Shaping a minibinder for a spider BEN domain

A surface rich in arginine and lysine poses an awkward chemical problem. These side chains are flexible, positively charged and well hydrated, so a binder has to make up for the water it displaces while also accommodating the hydrophobic groups nearby. The target here, a BEN domain-containing protein from the spider Araneus ventricosus, presents such a surface across a helix and a neighboring loop. All binding outcomes and structures below come from computation, and none has been measured.

Target sequence: MKYRDLKKKYKLSKKNKEKVETENPDLVKIGQHLHIDKHRLALCRVTDFSKYTCDLMDVVFGRENLATSVLRGIKGTSKKVLDPNYVSDIQGHVACKFNVNVSLVRATMRNKLNSASKAVKCEKMQ

Starting minibinder, 91 residues: SKEANAKFLLKDLRQEMKDAIDEILEYLEENPENFDEIAEELTDEFLESLFKEYSEEINEIADYDEVKSELEKEFREKLKKRAEEVKKRLQ

A model of the two together, with the target as the first chain:
């Protein structure tokens, strides 16, 4: 999916978010698929896109799931793949909110996953 | 700019490729039967999936066939080098 299409998809979902918020005031729709509790979203750090992405991933996936998951799986391996719809929604949302290239958001997500995996591996060695 | 976006995309692709090599070799170290055949199968499927997903982004910034050929060669060369290290440990 092209970067421009991701931004258009995000803008369209902002219209749908307003409709969903009217029907369920505690939920905010992110992209086409994610519905996030507005209070948890408000606690995400907005100082820069990297911190916001990391906090949002914690909210959406949870730290345990992040520690055992990857963005792209290899057939035949045991590693879990994050829901690609939720990943796409996060990427489009952050890229649009901070006006940054989606590749930078994707790299941040990958670094977050790699860091979470290393923390678990380090604990097992102790 | 188009040139800056190309740098970001190539860095992103190379990071995915590094992570994939790590995962493939971790699997093969634990499941070494038919090592070379399985390495080739996992490589082909990963590269096909990667370039299918990124085809539109690559076409916006470069010649798709040229980028694909270059990165696939790079991936296979790096995997081959590291696979030799893994095989020595299995001896």
């Amino acid at each position: 999916m092209k970067y421009r299409d991701l931004k258009k998809k995000y803008k369209l979902s902002k219209k749908n978010k307003e409709k969903v918020e009217t029907e369920n005031p505690d939920l905010v729709k992110i992209g086409q698929h994610l519905h996030i509790d507005k209070h948890r979203l408000a606690l995400c750090r907005v100082t820069d896109f990297s911190k916001y992405t990391c906090d949002l991933m914690d909210v959406v996936f949870g730290r345990e799931n992040l520690a055992t998951s990857v963005l792209r799986g290899i057939k035949g391996t045991s590693k879990k793949v994050l829901d690609p719809n939720y990943v796409s929604d996060i990427q489009g949302h952050v890229a649009c909110k901070f006006n940054v290239n989606v590749s930078l958001v994707r790299a941040t997500m990958r670094n977050k996953l790699n860091s979470a995996s290393k923390a678990v591996k380090c604990e097992k060695m102790q | 700019s188009k040139e800056a976006n190309a740098k970001f995309l190539l860095k992103d692709l190379r990071q995915e490729m590094k992570d994939a090599i790590d995962e493939i070799l971790e699997y093969l170290e634990e499941n070494p039967e038919n090592f070379d055949e399985i390495a080739e199968e996992l490589t082909d499927e990963f590269l096909e999936s990667l370039f299918k997903e990124y085809s539109e982004e690559i076409n916006e910034i470069a010649d798709y066939d040229e980028v694909k050929s270059e990165l696939e060669k790079e991936f296979r060369e790096k995997l081959k080098k590291r696979a030799e290290e893994v095989k020595k440990r299995l001896q």

The binder initially meets the site with two helices. On the first, Asp12 and Glu16 form salt bridges to target arginines, Phe8 rests on target Leu104, and Glu23 and Ile24 lie against target Ile74 in the loop. On the second, Phe46, Ser49 and Glu53 gather around target Arg72. Every substitution is made in the binder and judged against the best design so far, beginning with the starting sequence.

What Glu57Ile does to predicted binding is essentially nothing. Glu57, on the second helix, forms a salt bridge with target Arg106, whereas isoleucine only grazes target Ser103. Binder Glu53 picks up a bridge to that arginine, which may compensate. The starting design stays.

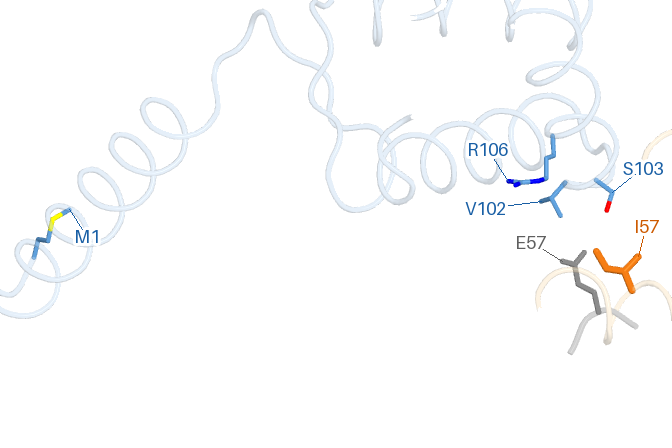
Glu57Ile is shown with the old side chain in gray, the new one in orange, and target Met1, Val102, Ser103 and Arg106 in blue. Dashes in these pictures mark polar contacts in a single prediction; the description keeps to bonds found in a majority of the models.

Relative to the starting design, Asn5Phe with Tyr54Asp is predicted to bind about the same. On the first helix, position 5 trades a hydrogen bond to target Asn101 for packing against target Asn101 and Ser103. On the second, position 54 leaves target Arg106 for a salt bridge with target Arg72. Gains and losses may cancel, and neither substitution is kept.

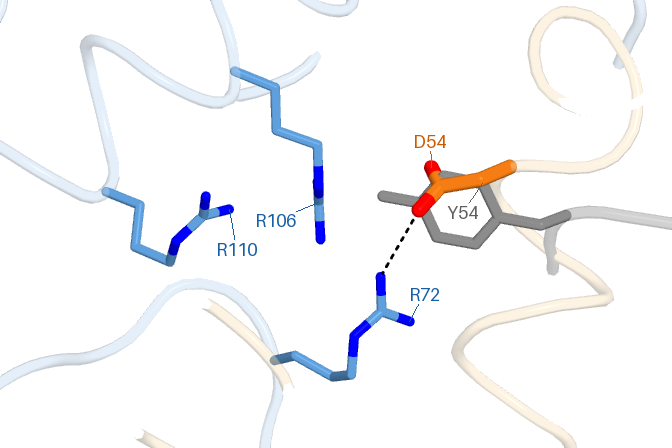
Tyr54Asp is shown with target Arg72, Arg106 and Arg110.

The computed outcome of Asn5Gly for engagement of the target is a loss. Glycine has no amide side chain to hydrogen bond with target Asn101, and it tends to loosen helices. Either could matter, but no reliable bound arrangement emerges to show which. Asn5 stays.

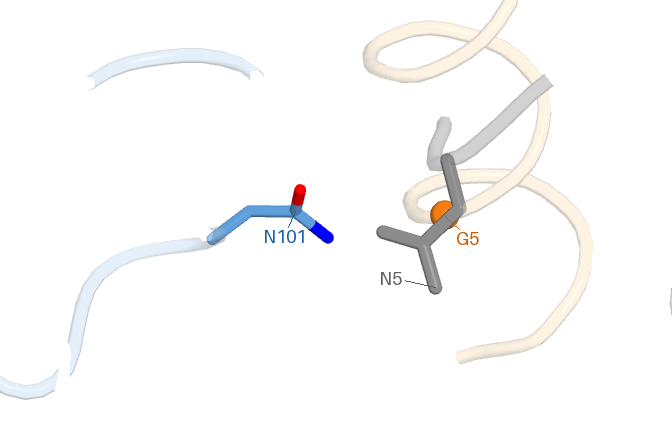
Asn5Gly is shown beside target Asn101.

In terms of predicted binding, Ser49Tyr with Tyr54Trp is a step backward. The original second-helix residues hydrogen bond to target Arg72 and Arg106, respectively. Larger rings may crowd these arginines, but the complex is too uncertain to confirm this, and the two effects cannot be separated. Both substitutions are dropped.

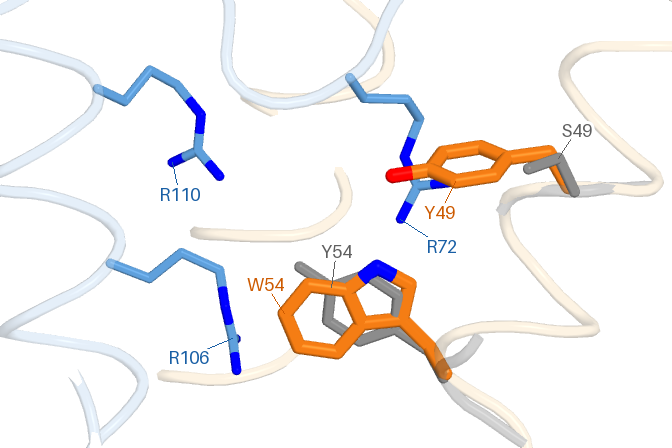
Ser49Tyr and Tyr54Trp are laid onto the earlier design's pose, with target Arg72, Arg106 and Arg110.

The predicted consequence of Gln15Gly with Leu42Met is greatly strengthened binding. Gln15, on the first helix, lies against target Arg110, which glycine hardly reaches. On the second helix, methionine covers target Ile74 much as leucine does, and binder Glu23 gains a hydrogen bond to that residue's backbone. Less bulk at one position and more flexibility at the other may let the helices settle differently, though the contacts do not fully explain so large a gain. Neither substitution can take the credit alone, and both are carried forward.

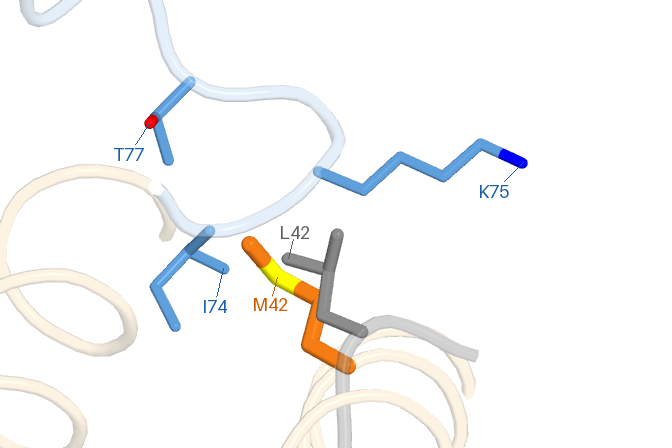
Leu42Met is shown with target Ile74, Lys75 and Thr77.

In this updated binder, Glu16Asp boosts predicted binding. Glutamate bridges from the first helix to target Arg72 and Arg110, while aspartate, one methylene shorter, pairs with target Arg106 and Arg110. It offers the same charge with less flexibility to lose on binding, which may outweigh the polar contacts that binder Asp19, Tyr54 and Glu57 give up. Asp16 joins Gly15 and Met42 in the best design so far.

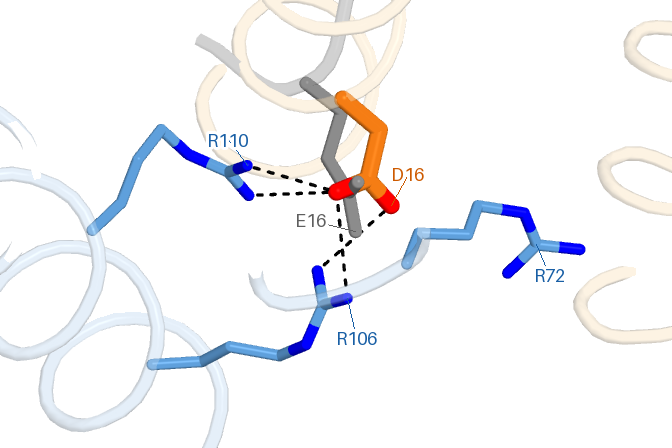
Glu16Asp is shown with target Arg72, Arg106 and Arg110.

Glu45Leu does essentially nothing to modelled binding. Glu45, on the second helix, forms a salt bridge with target Lys75, and leucine finds no lasting partner. A salt bridge can be worth little when water solvates both charges nearly as well, which may be the case here. Glu45 stays.

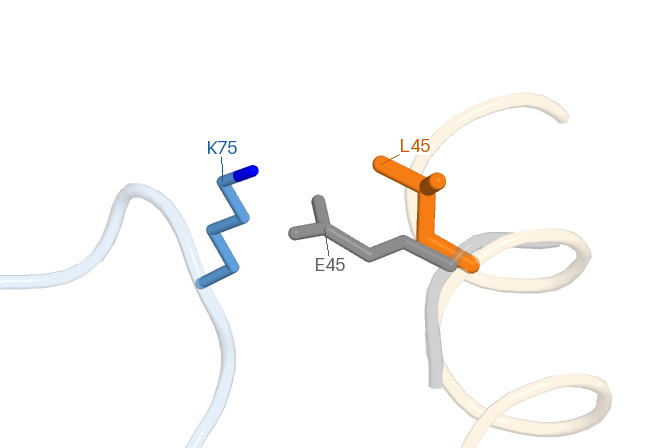
Glu45Leu is shown beside target Lys75.

Relative to the best design so far, Ser49Trp is expected to bind far worse. Ser49 holds target Arg72 through hydrogen bonding, including a backbone interaction, whereas tryptophan merely leans on it. Binder Asp12 also loses its hold on target Arg106. Together with the earlier design containing Tyr49, this suggests that the position suits a small polar side chain, and serine is retained.

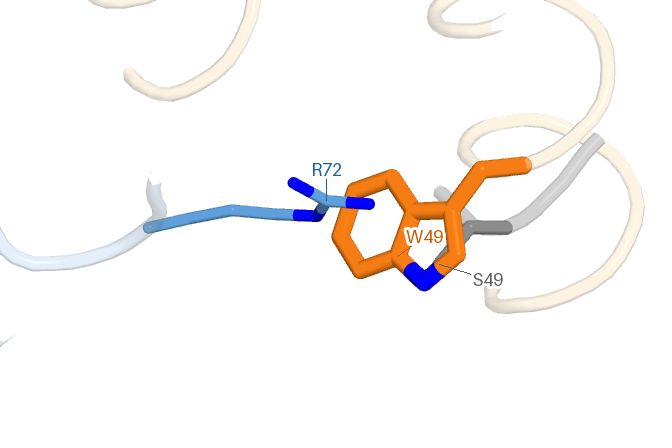
Ser49Trp is shown beside target Arg72.

The predicted outcome of Leu9Ala with Ile24Lys, both on the first helix, is a large loss of binding. Alanine gives up a faint contact with target Ser103. Lys24 still lies against target Ile74, but it brings a positive charge to a hydrophobic contact in an already basic loop. That is a plausible cause, although removing leucine could also disturb the binder's own packing. Neither is kept.

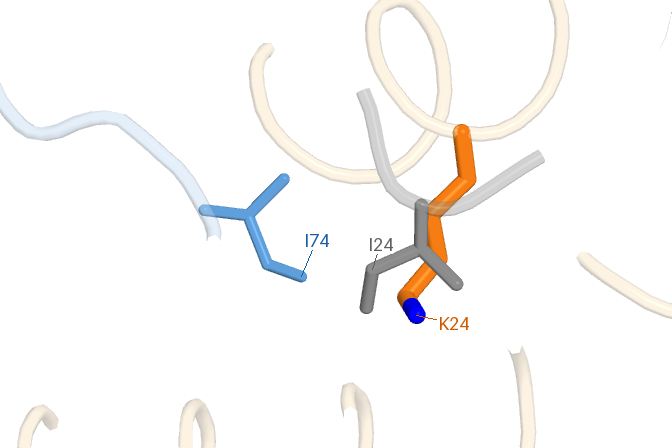
Ile24Lys is shown beside target Ile74.

In terms of computed binding, Glu45Asp is neither a gain nor a loss. The shorter acid scarcely reaches target Lys75, and the salt bridge lapses. As with leucine at this position, the bridge appears dispensable. The best design so far is unchanged.

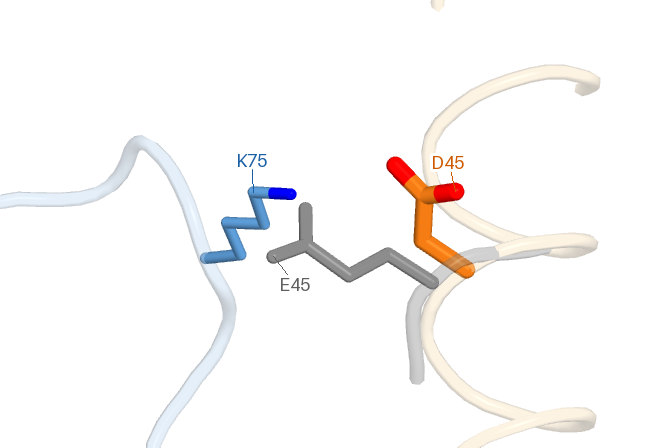
Glu45Asp is shown beside target Lys75.

The modelled consequence of Glu23Phe is greatly weakened binding. Glu23 fits against target Val70, Gly73 and Ile74 and hydrogen bonds to the loop backbone. A phenyl ring cannot make that bond and may be too bulky, though the variant yields no dependable placement to inspect. Glu23 stays.

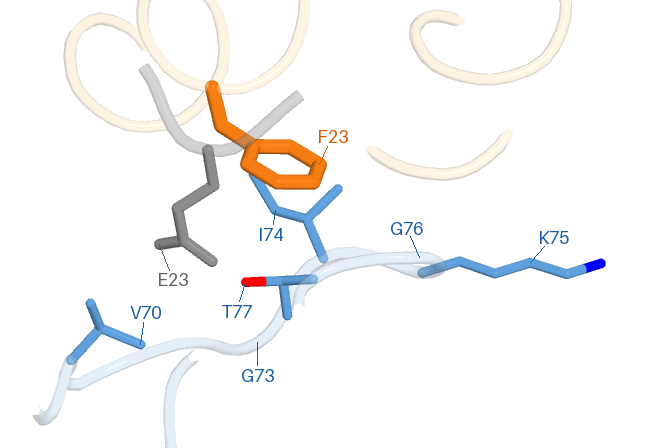
Glu23Phe is shown with the target loop, including Val70, Gly73, Ile74 and Thr77.

In this binder, Tyr54Glu reduces predicted binding. The tyrosine only brushes target Arg72 and Arg106 at this stage, and glutamate adds a salt bridge to the former. However, binder Ser49 loses its hydrogen bond to that same arginine, and binder Glu26 loses a bridge to target Lys79. A new charge pair may thus displace existing interactions. The earlier design containing Asp54 also shows no net gain, and tyrosine is retained.

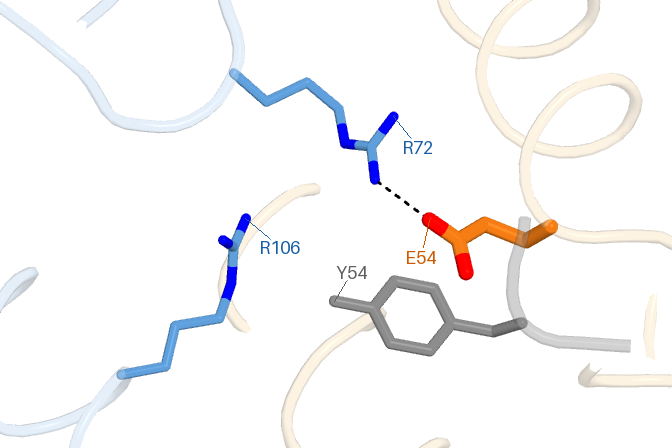
Tyr54Glu is shown with target Arg72 and Arg106.

What Glu23Asp with Glu26Pro does to predicted binding is reduce it. Asp23 gives up the fit around target Ile74 and takes over the bridge to target Lys79, while Pro26 makes no stable contact. Proline lacks the backbone hydrogen that a helix needs and may distort the first helix, but this design alone cannot assign the blame. Both substitutions are dropped.

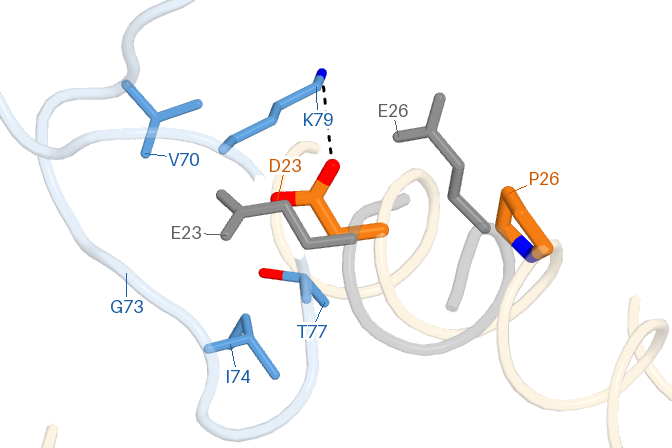
Glu23Asp and Glu26Pro are shown with target Val70, Gly73, Ile74, Thr77 and Lys79.

Relative to the best design so far, Asn5Ser with Glu23Lys is predicted to bind far worse. With no trustworthy complex to examine, the explanation rests on chemistry. Serine may be too short to preserve the hydrogen bond to target Asn101, and lysine replaces an acceptor for the target Ile74 backbone with a positive charge near target Lys79. Their separate effects are unknown, and neither is kept.

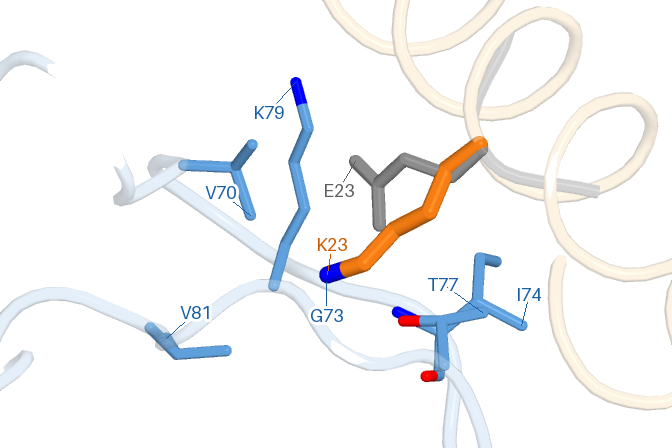
Glu23Lys is laid onto the earlier design's pose, with target residues including Val70, Ile74, Thr77 and Lys79.

The computed outcome of Phe8Met is a loss of binding. The phenyl ring covers target Asn101 and Leu104, whereas methionine lies against target Asn101 and Ser103, and binder Asn5 loses its hydrogen bond. A broad, rigid ring probably suits the target's leucine better than a flexible chain does. Phe8 stays.

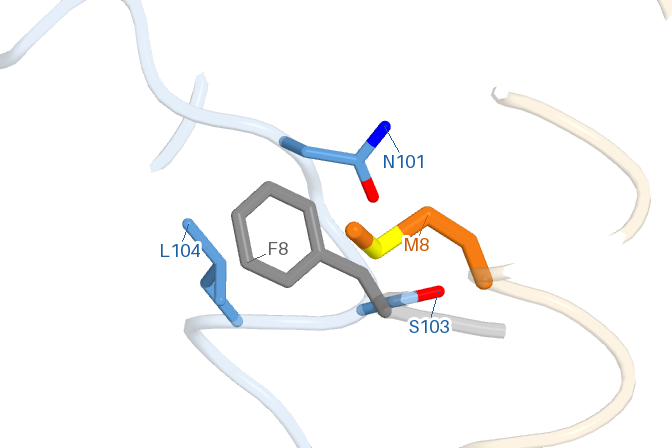
Phe8Met is shown with target Asn101, Ser103 and Leu104.

In terms of predicted binding, Met42Val is level with the best design so far. Methionine by now only skims target Ile74, Lys75 and Thr77. Valine sits against that isoleucine, but binder Ala20 and Glu23 lose some packing on the loop. The position seems to accept several hydrophobic shapes, and Met42 remains.

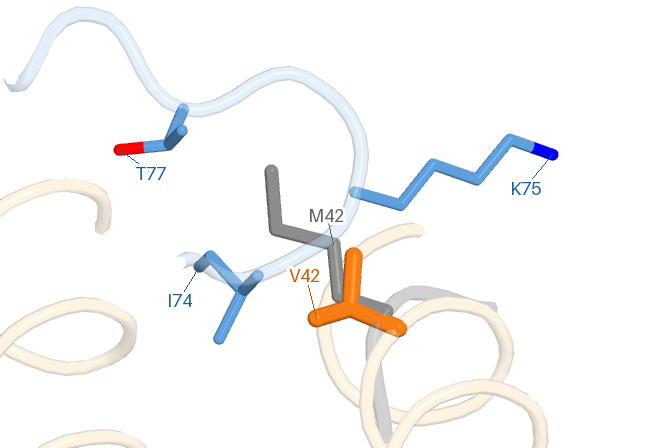
Met42Val is shown with target Ile74, Lys75 and Thr77.

The expected consequence of Leu50Lys is much weaker binding. Leu50, on the second helix, gives target Arg72 a nonpolar surface to rest on. Lysine puts a positive charge beside that arginine, and binder Ser49 loses its hydrogen bond to it. Repulsion is the likely explanation, and leucine is retained.

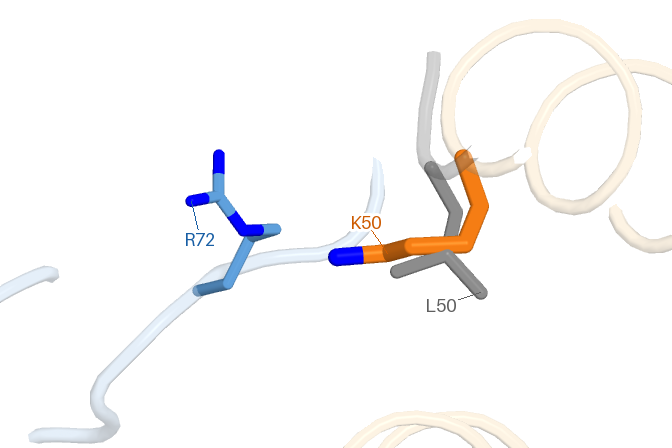
Leu50Lys is shown beside target Arg72.

In this binder, Asp19Asn greatly boosts predicted binding. Asp19, on the first helix, lies against target Arg110 and forms a salt bridge with it. The similarly sized but neutral asparagine keeps the packing and hydrogen bonds to target Asn114. Binder Asp16 gains a bridge to target Arg72, although Glu23 loses its backbone hydrogen bond and some loop packing. With binder Asp12 and Asp16 already close to target Arg110, another acid may be less useful than an amide that can both donate and accept hydrogen bonds. Asn19 is carried forward.

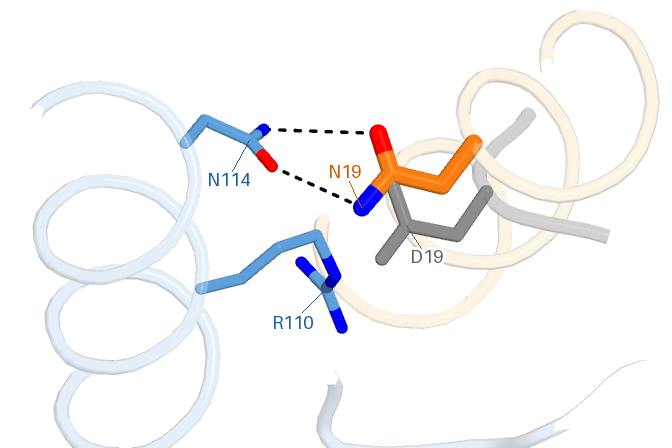
Asp19Asn is shown with target Arg110 and Asn114.

Glu23Asp, made alone in this new background, does essentially nothing to predicted binding. It exchanges packing on target Ile74 for packing and a salt bridge with target Lys79. This points toward proline as the problem in the earlier pairing, although the background has changed in between. Glu23 stays.

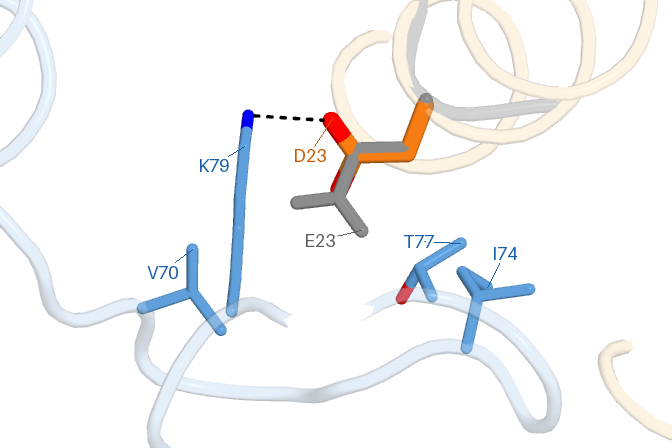
Glu23Asp is shown with target Val70, Ile74, Thr77 and Lys79.

The best design overall carries Gln15Gly, Glu16Asp, Asp19Asn and Leu42Met. It is predicted to bind far better than the starting design, with a confidently modelled interface.

Final sequence: SKEANAKFLLKDLRGDMKNAIDEILEYLEENPENFDEIAEEMTDEFLESLFKEYSEEINEIADYDEVKSELEKEFREKLKKRAEEVKKRLQ

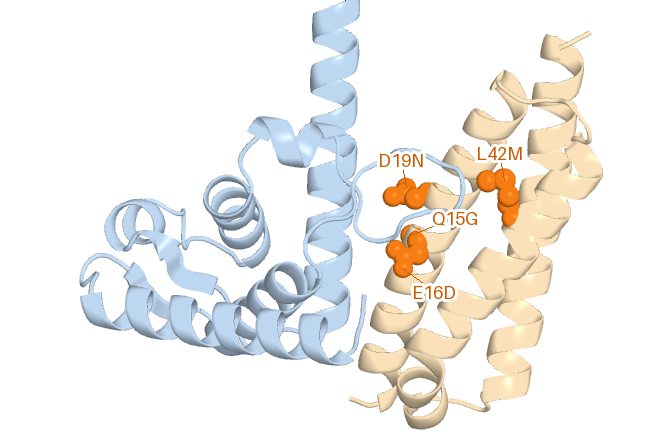
The whole final complex is shown with the target in pale blue, the binder in pale orange, and side chains that differ from the start as orange spheres.

Against this target, the predictions favor well-placed acids supported by neutral polar groups and hydrophobic packing. On the binder's first helix, that means aspartates at 12 and 16 facing the target's arginines, an amide at 19 for target Asn114, Asn5 for target Asn101, and an aromatic ring at 8 over target Leu104. Around target Arg72, they favor a small hydrogen-bonding residue at binder position 49 and a nonpolar one at 50. Binder Phe46 and Glu53 also contact that arginine, though neither is tested. By target Ile74, the favored binder has an acid at 23 and hydrophobic residues at 24 and 42, with the gain from Gly15 and Met42 established only for the pair.

The predictions argue against lysine facing the basic loop, bulky rings at 23 or 49, glycine at 5 and probably proline within the first helix. They also give little reason to pursue every possible salt bridge: those from 45 and 57 appear dispensable, an acid at 54 brings no benefit, and position 19 does better with a neutral amide.